Nanobody variants against pyridoxamine 5'-phosphate oxidase

Target, pyridoxamine 5'-phosphate oxidase from Microbacteriaceae (possibly a single domain): MRHGWITTLRRDGSPRTSRVWFVESGGGIWLATAEANRKVADIRRDARSTFAIEGCHGAQAMTASIEPIDSELGVLASFKRDYDGWDAADSAVDGPRVLIRLTPASHVSL

Starting binder, a nanobody (VHH) of 125 residues: QVQLVESGGGSVQAGGSLRLSCVASGDTFSIQVYGWFRQAPGKEREGVAALIILLGKTYYADSVKGRFTVSLDNAKNTVYLQMNSLKPEDTALYYCAASLYWDDYDLHPSDYDYWGQGTQVTVSA

Predicted complex (target, then binder):
């Protein structure tokens, strides 16, 4: 199991940093979370983010997007394989889920 | 649109107890979290407690942990703050707040969408 740290922006511009499970696929990083989580609202408001793999050097600037939970079935399969059978699409506890796609940013905000 | 109305404030001696209530009305089905905040004169508003509805999970500021309890009567759309072992430093205007989103780690005022008018709590030495 691997952890990373995503940073998103609150409505006042201050950072929100969350520890997450992730998978790498298609040149991007993928997370799964409840749609009602504040990081989803942050990303819909402002796609700028950073990502740091735990135990690795430094954070990378990323562009974040919200994707339907079923838009990448290979991503869901990877979560189940890599995280002890975890069903990333399971809505029973915290409601409907989405994917977050992180891709490297070509420009970093000053 | 959500409206929040606090009640239950008042004056009490140190060591006493109060229970604050906050009644939510309007589009309450969209609410994901209730929070309690407070502001003393000359200080910034600070987070006191939060309750994430779907998870039943509660968070408290370190200064109130073990003394304050947040709870929800979902049938009445009423959130409570039970305040025990009150101290003079708990004196503040207490606000109920609600948000359409939740996060496990944060009593940050900018995360809350709706606010009540506040209810005064005064604790005498």

The site on the target was rich in arginine, with Arg10 and Arg16 on strands, Arg11 in a loop and Arg38 on a helix. It also took in Ala36, Asn37 and Ala41, and the acidic loop residues Asp12 and Asp94. The starting binder met it mostly through CDR3, with smaller contacts from CDR1 and CDR2. Numbering is sequential along each chain and follows no antibody scheme.

All structures and binding effects described here were inferred by computation, and none was measured. Each variant was made from the baseline, meaning the best design up to that point, and compared with it.

1. S99R replaced the binder's Ser99, a CDR3 residue that hydrogen-bonded to target Arg38. The predicted outcome for engagement of the target was a large loss. No reliable bound structure emerged, so new contacts could not be assigned. A long, positive side chain probably crowded Arg38 and was repelled by it. The starting design remained the baseline.

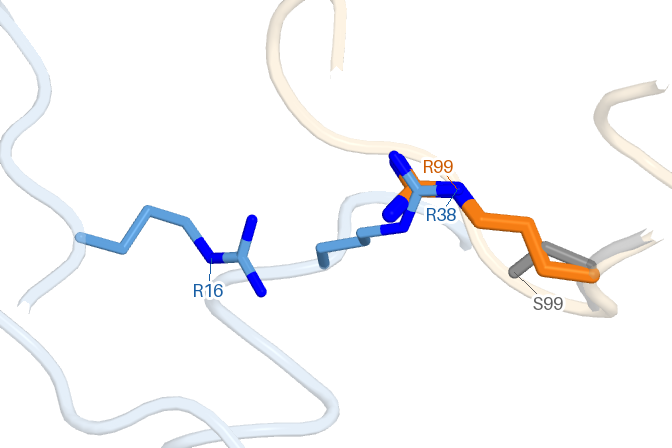
S99R laid onto the earlier pose, with the old side chain in gray, the new one in orange, and target Arg16 and Arg38 in blue. Each close-up shows one of several predicted models, with close polar atoms joined by dashes; the text follows the consensus of the predictions, so the two can differ.

2. Y112S removed the ring of CDR3 Tyr112, which only grazed target Arg11 and Arg38. With it in place, predicted binding was about the same as for the baseline, which was kept. Ser112 made a backbone hydrogen bond to Arg11, while binder Asp106 gave up its salt bridges to target Arg10 and Arg16 and rested against Arg38. The ring apparently contributed little.

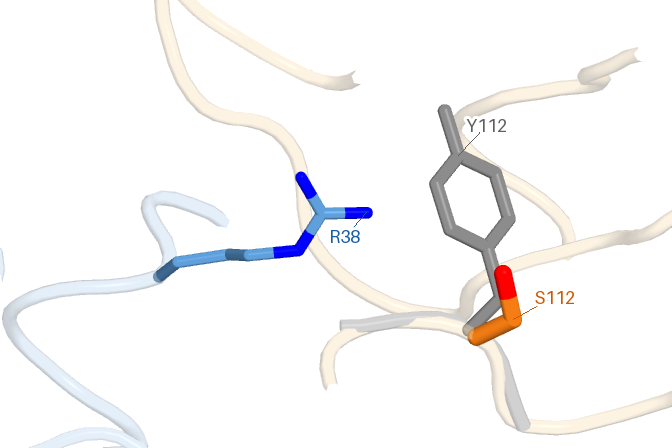
Y112S beside target Arg38.

3. D111Y replaced CDR3 Asp111, which formed salt bridges with target Arg10, Arg16 and Arg38 and lay against the last of these. Once it was introduced, the modelled interaction weakened sharply, and the variant was dropped. The binder could not be placed on the target with confidence. The likely cause was removal of a negative charge shared among clustered arginines, which a neutral ring could not supply.

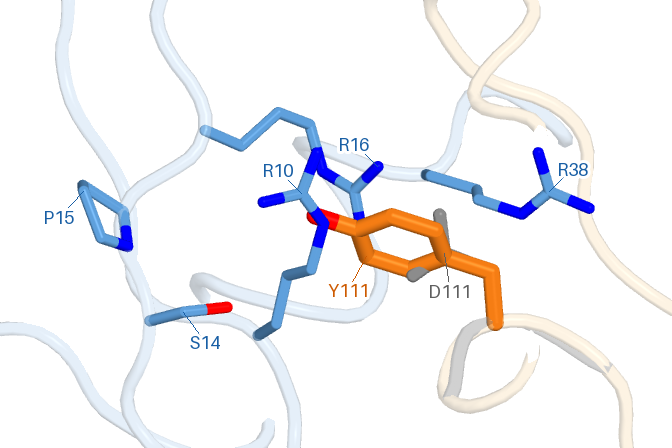
D111Y laid onto the earlier pose, among target residues including Arg10, Arg16 and Arg38.

4. D111W put tryptophan in place of the same arginine-bridging aspartate. Set against the baseline, the variant was predicted to bind less well and was not kept. The binder took a different pose, with Trp111 against target Trp21 and Trp86. This aromatic contact apparently did not make up for the original charge pairing.

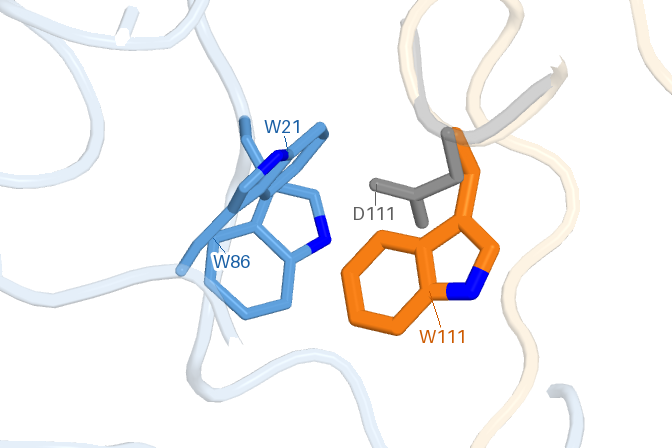
D111W with target Trp21 and Trp86, the old binder laid onto the new pose.

5. I53P changed CDR2 Ile53, which had no consistent contact with the target. The computed outcome was essentially no change, and the baseline stood. Pro53 made no lasting contact either, although binder Leu55 now met target Asp94 and binder Asp111 gained a backbone hydrogen bond to target Arg38. The position was probably tolerant because it lay outside the contact surface.

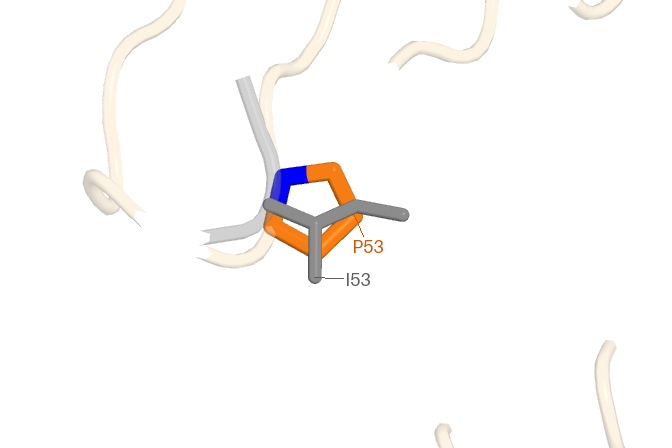
I53P, with no target residue near enough to be drawn.

6. Q32K placed a positive charge at CDR1 Gln32, which rested against target Ala36. With lysine there, expected binding was on a par with the baseline, so glutamine stayed. Lys32 only brushed Ala36, and binder Asp106 lost its salt bridges to target Arg10 and Arg16. Neither those bridges nor the glutamine contact seemed essential.

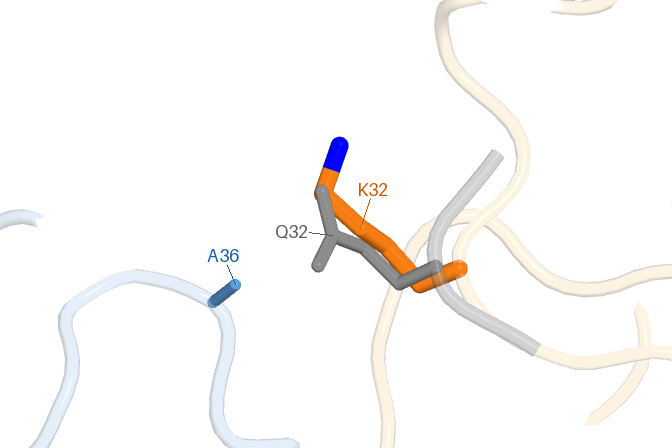
Q32K next to target Ala36.

7. D103E lengthened CDR3 Asp103, which formed a salt bridge with target Arg16 and leaned on Arg38. After the replacement, the predicted interaction persisted at about the same strength, and it was not carried forward. Glu103 touched both arginines, formed a salt bridge with target Lys39, and hydrogen-bonded to that residue's backbone and to target Asn37. Binder Trp102 also gained a backbone hydrogen bond to Asn37. The longer acid seemed to trade one positive partner for another.

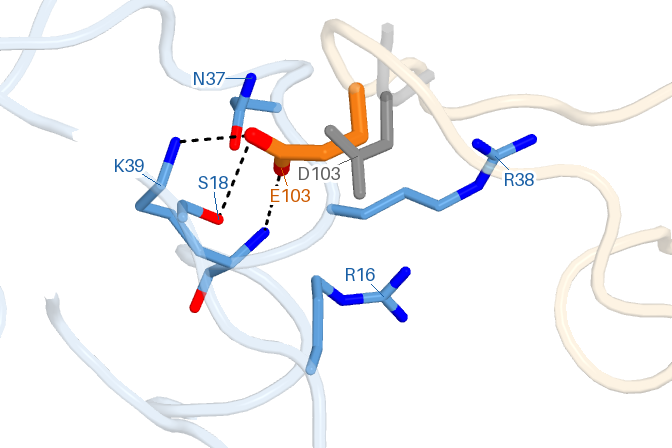
D103E with target Arg16, Ser18, Asn37, Arg38 and Lys39.

8. Y101F removed the hydroxyl from CDR3 Tyr101, which lay across target Ala36, Asn37, Arg38 and Ala41 and made a backbone hydrogen bond to Arg38. Its predicted binding was indistinguishable from that of the baseline, which was retained. Phe101 kept all these contacts, suggesting that the ring and backbone did the work.

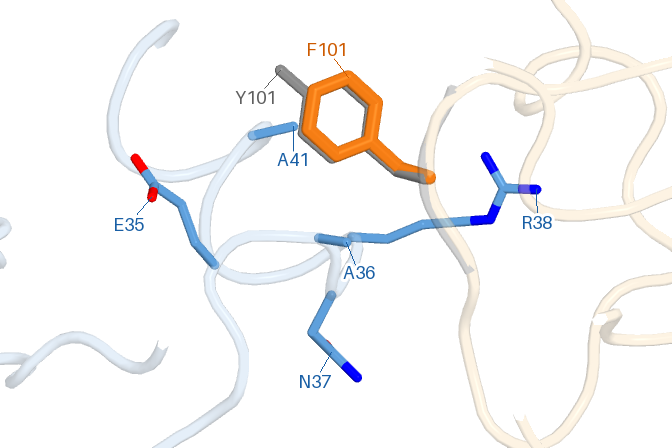
Y101F with target Glu35, Ala36, Asn37, Arg38 and Ala41.

9. Y112K put lysine at binder Tyr112, on the fringe of target Arg11 and Arg38. The modelled outcome was no appreciable change, leaving the baseline as it was. Lys112 made a backbone hydrogen bond to Arg11, and binder Leu55 and Asp111 gained the contacts seen with I53P. Binder Ser99 lost its hydrogen bond to Arg38, Asp103 its packing there, and Asp106 its bridge to target Arg10. These shifts may have offset one another.

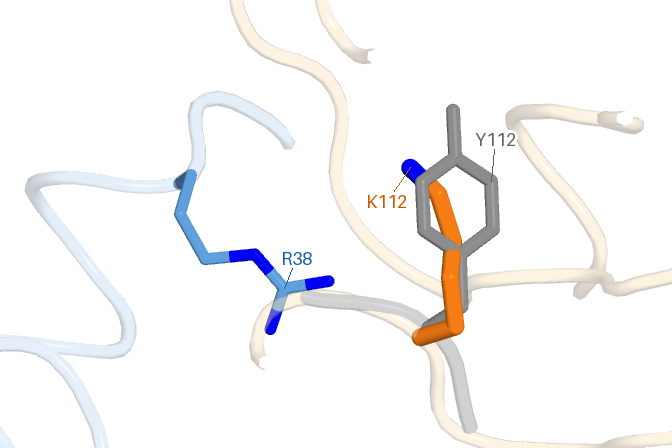
Y112K beside target Arg38.

10. W102Y gave a smaller ring to CDR3 Trp102, which sat against target Ala36 and made backbone-to-backbone hydrogen bonds with Ala36 and Arg38. With tyrosine in place, computed binding roughly matched the baseline, so tryptophan stayed. Tyr102 preserved these contacts, probably because main-chain pairing did not depend on which ring was present. Small shifts elsewhere included loss of the bridge between binder Asp106 and target Arg10.

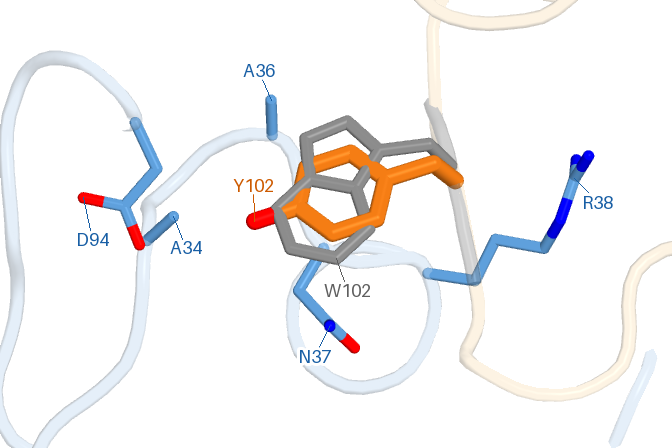
W102Y with target Ala34, Ala36, Asn37, Arg38 and Asp94.

11. S99P exchanged binder Ser99, the hydrogen-bond partner of target Arg38, for proline. Once it was introduced, the predicted interaction weakened greatly, and the variant was discarded. No dependable pose was obtained. Y112K had lost the same hydrogen bond without a net penalty, so proline probably did further damage, perhaps by restricting the backbone at the base of CDR3.

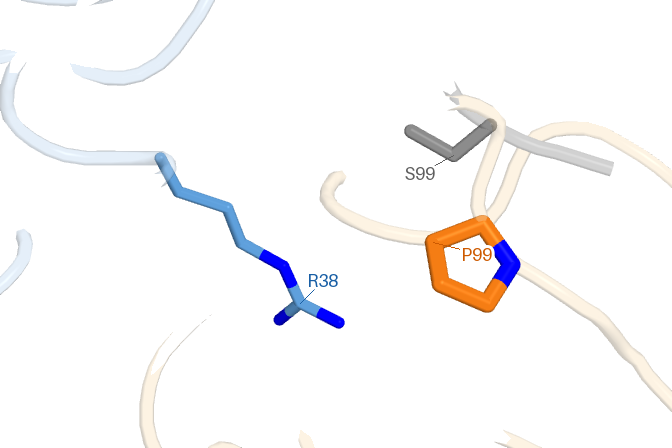
S99P with target Arg38.

12. Q32S shortened binder Gln32 where it met target Ala36. Compared with the baseline, the variant was predicted to bind about equally and was not adopted. Ser32 hardly reached Ala36. Binder Asp111 gained its backbone hydrogen bond to target Arg38, and binder Asp106 lost both salt bridges. As with lysine, the side chain at position 32 appeared to matter little.

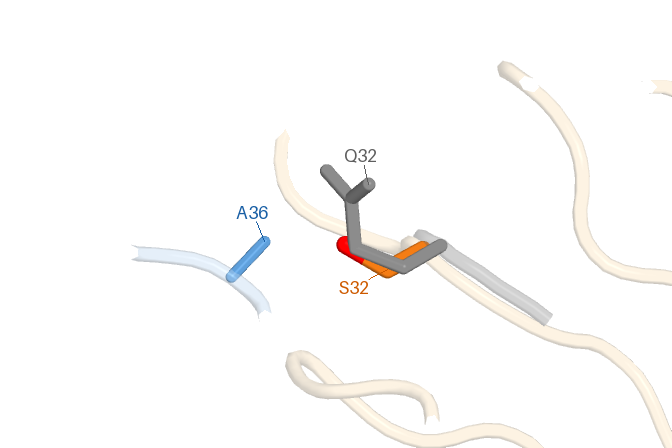
Q32S next to target Ala36.

13. S110Q extended CDR3 Ser110, which touched target Asp12 and made a backbone hydrogen bond to target Arg11. The expected effect on engagement was negligible, and the baseline was unchanged. Gln110 hydrogen-bonded to Asp12 in place of the earlier contacts, while binder Asp106 and Asp111 shifted as they had with Q32S. One polar contact had apparently been exchanged for another of similar value.

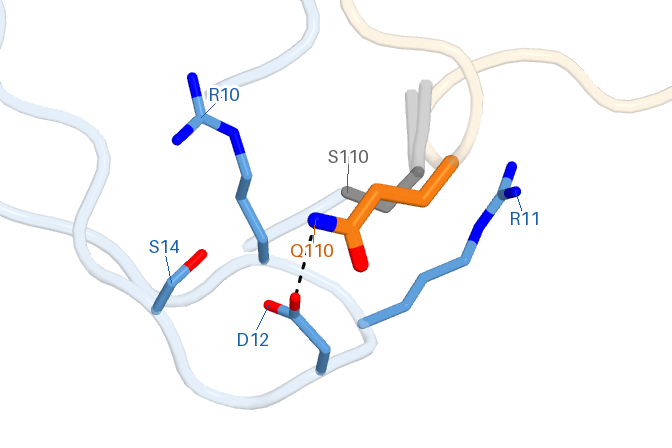
S110Q with target Arg10, Arg11, Asp12 and Ser14.

14. S110K put lysine at the same binder serine, next to target Arg11 and Asp12. With it in place, predicted binding was stronger, and this variant became the baseline. Lys110 made only glancing contact with either residue in this model. Binder Trp102 and Asp111 gained backbone hydrogen bonds to target Asn37 and Arg38 respectively, and binder Asp106 lost both bridges. Each of these shifts had also occurred in neutral variants, so they did not explain the gain. Attraction between lysine and the acidic Asp12 was a plausible cause, since uncharged glutamine had not helped.

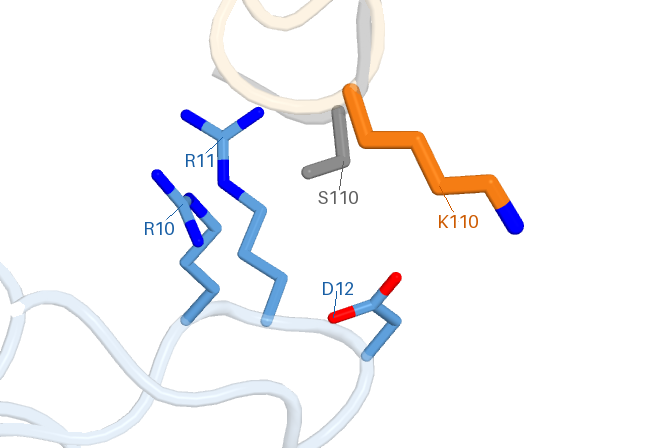
S110K with target Arg10, Arg11 and Asp12.

15. L100P, made on the S110K baseline, replaced CDR3 Leu100, which scarcely reached target Ala36. Once proline was introduced, the modelled interaction strengthened, and the baseline now carried both replacements. Pro100 touched Ala36 just as lightly, so contacts offered no explanation. Proline limits backbone rotation, and here it may have held the neighbouring binder residues Tyr101 and Trp102 in a shape suited to the target.

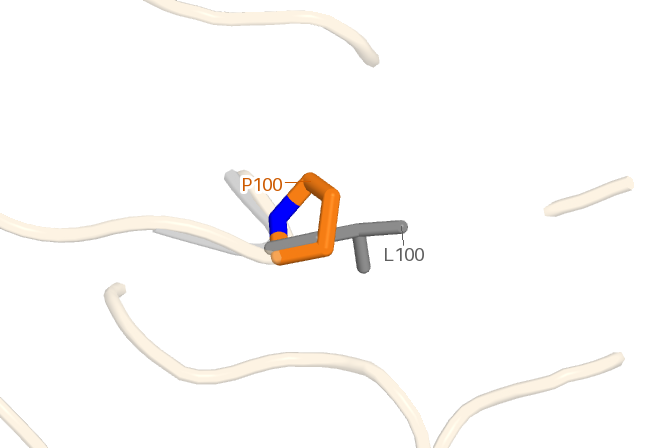
L100P, with no target residue close enough to show.

16. F29S removed the ring of CDR1 Phe29, which made no stable contact with the target. Set against the new baseline, the variant showed no clear difference in predicted binding and was not kept. Ser29 likewise had no regular partner on the target, consistent with a position outside the interface.

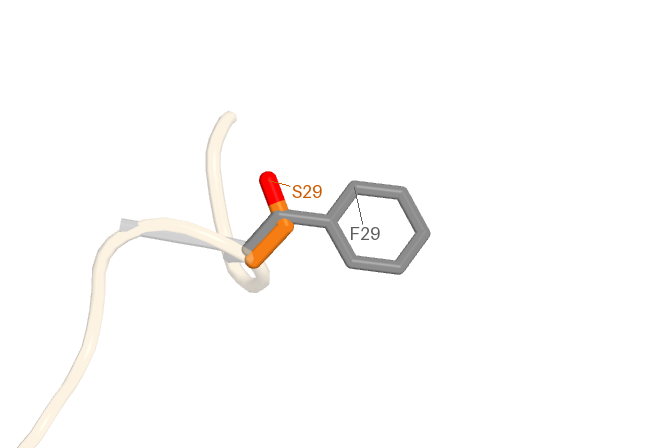
F29S, with no target residue within drawing range.

17. S99D placed an acid at binder Ser99, which hydrogen-bonded to target Arg38. The predicted outcome was a large loss, so serine was retained. Asp99 nevertheless formed salt bridges with target Arg11 and Arg38 and pressed against the latter, contacts that did not account for the result. Together with arginine and proline, it suggested that CDR3 needed a small, neutral residue with an unrestricted backbone here. The cost of stripping water from a carboxylate may also have outweighed the new bridges.

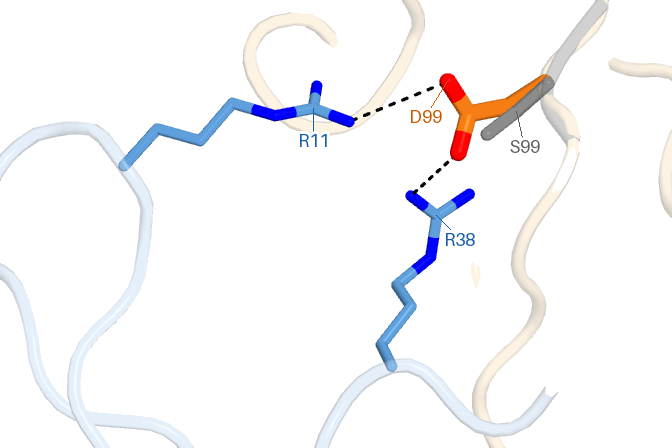
S99D with target Arg11 and Arg38.

18. P100K replaced the binder's recently acquired Pro100, which lightly touched target Ala36. With lysine in place, computed binding was about the same as for the baseline, and proline stayed. Lys100 also only skimmed Ala36. Because a flexible residue did as well, rigidity became a less likely explanation for the gain with L100P. Removing leucine may have been what mattered, although the contacts did not show why.

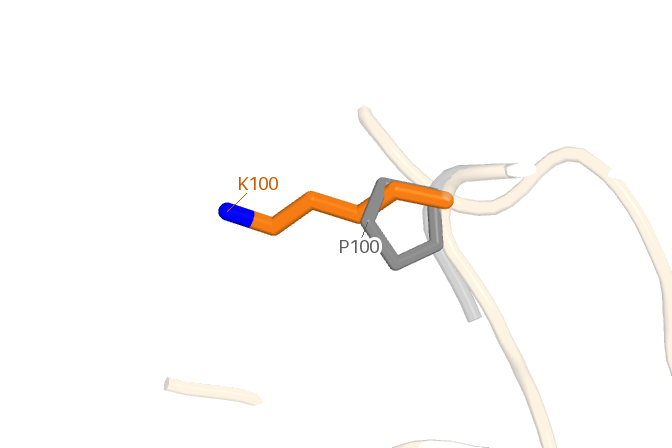
P100K, with no target residue near enough to be drawn.

19. D111A trimmed binder Asp111, which in this baseline bridged target Arg10 and Arg16, lay against Arg38 and made a backbone hydrogen bond to it. Once alanine was introduced, the predicted interaction weakened severely, and the variant was rejected. No trustworthy pose remained. Since a small side chain lost ground as the two large ones had, the missing carboxylate was the likely common cause.

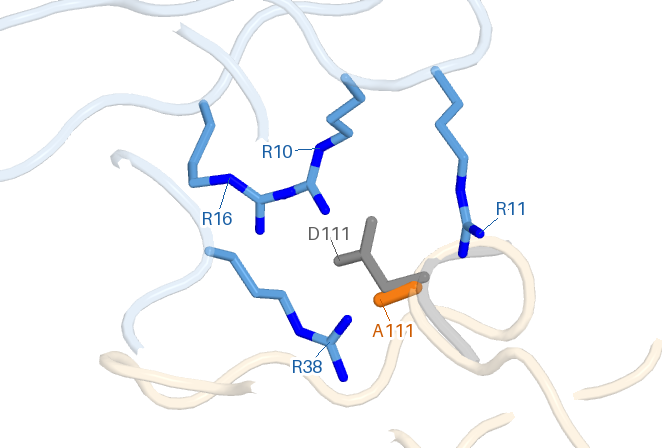
D111A laid onto the earlier pose, with target Arg10, Arg11, Arg16 and Arg38.

The best design overall carried S110K and L100P: QVQLVESGGGSVQAGGSLRLSCVASGDTFSIQVYGWFRQAPGKEREGVAALIILLGKTYYADSVKGRFTVSLDNAKNTVYLQMNSLKPEDTALYYCAASPYWDDYDLHPKDYDYWGQGTQVTVSA

It was predicted to bind far better than the starting design, and its interface was modelled with moderate confidence. In the final model, binder Lys110 formed a salt bridge with target Asp12. This supported the charge explanation, although the bridge had not appeared when lysine was first introduced. Binder Asp106 paired with target Arg38, and binder Leu54 and Leu55 both rested on target Asp94.

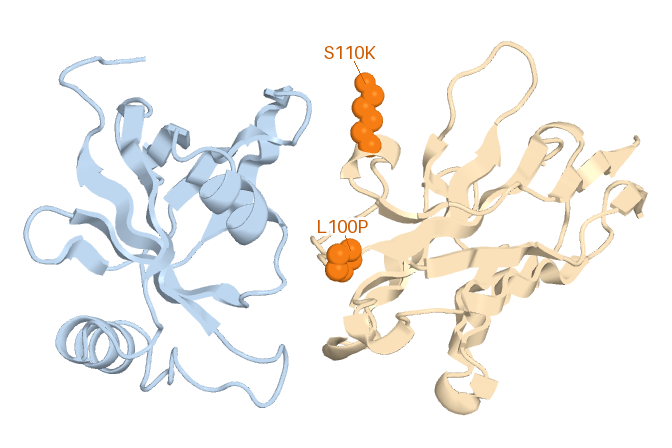
The whole final complex, with the target in pale blue, the binder in pale orange and the side chains changed from the start as orange spheres.

Taken together, the predictions favored a binder whose CDR3 met the target's arginines with well-placed acids. The central one was Asp111, facing target Arg10, Arg16 and Arg38. It was accompanied on the binder by Asp103, where glutamate also served, by Asp106, whose partners varied, and by the untested Asp113, opposite target Arg11. Aromatic residues at binder positions 101 and 102 covered the target around Ala36 and Arg38 and made backbone hydrogen bonds there, and each accepted a different ring. The favored changes were lysine at binder position 110, near target Asp12, and proline or lysine instead of leucine at 100. Binder positions 29, 32, 53 and 112 were indifferent to the replacements tried.

The changes to avoid, according to the predictions, were removing the acid at binder position 111 and replacing the small, neutral Ser99 with a charged residue or proline. Even on this arginine-rich surface, an extra acid at 99 was strongly disfavored despite its new salt bridges.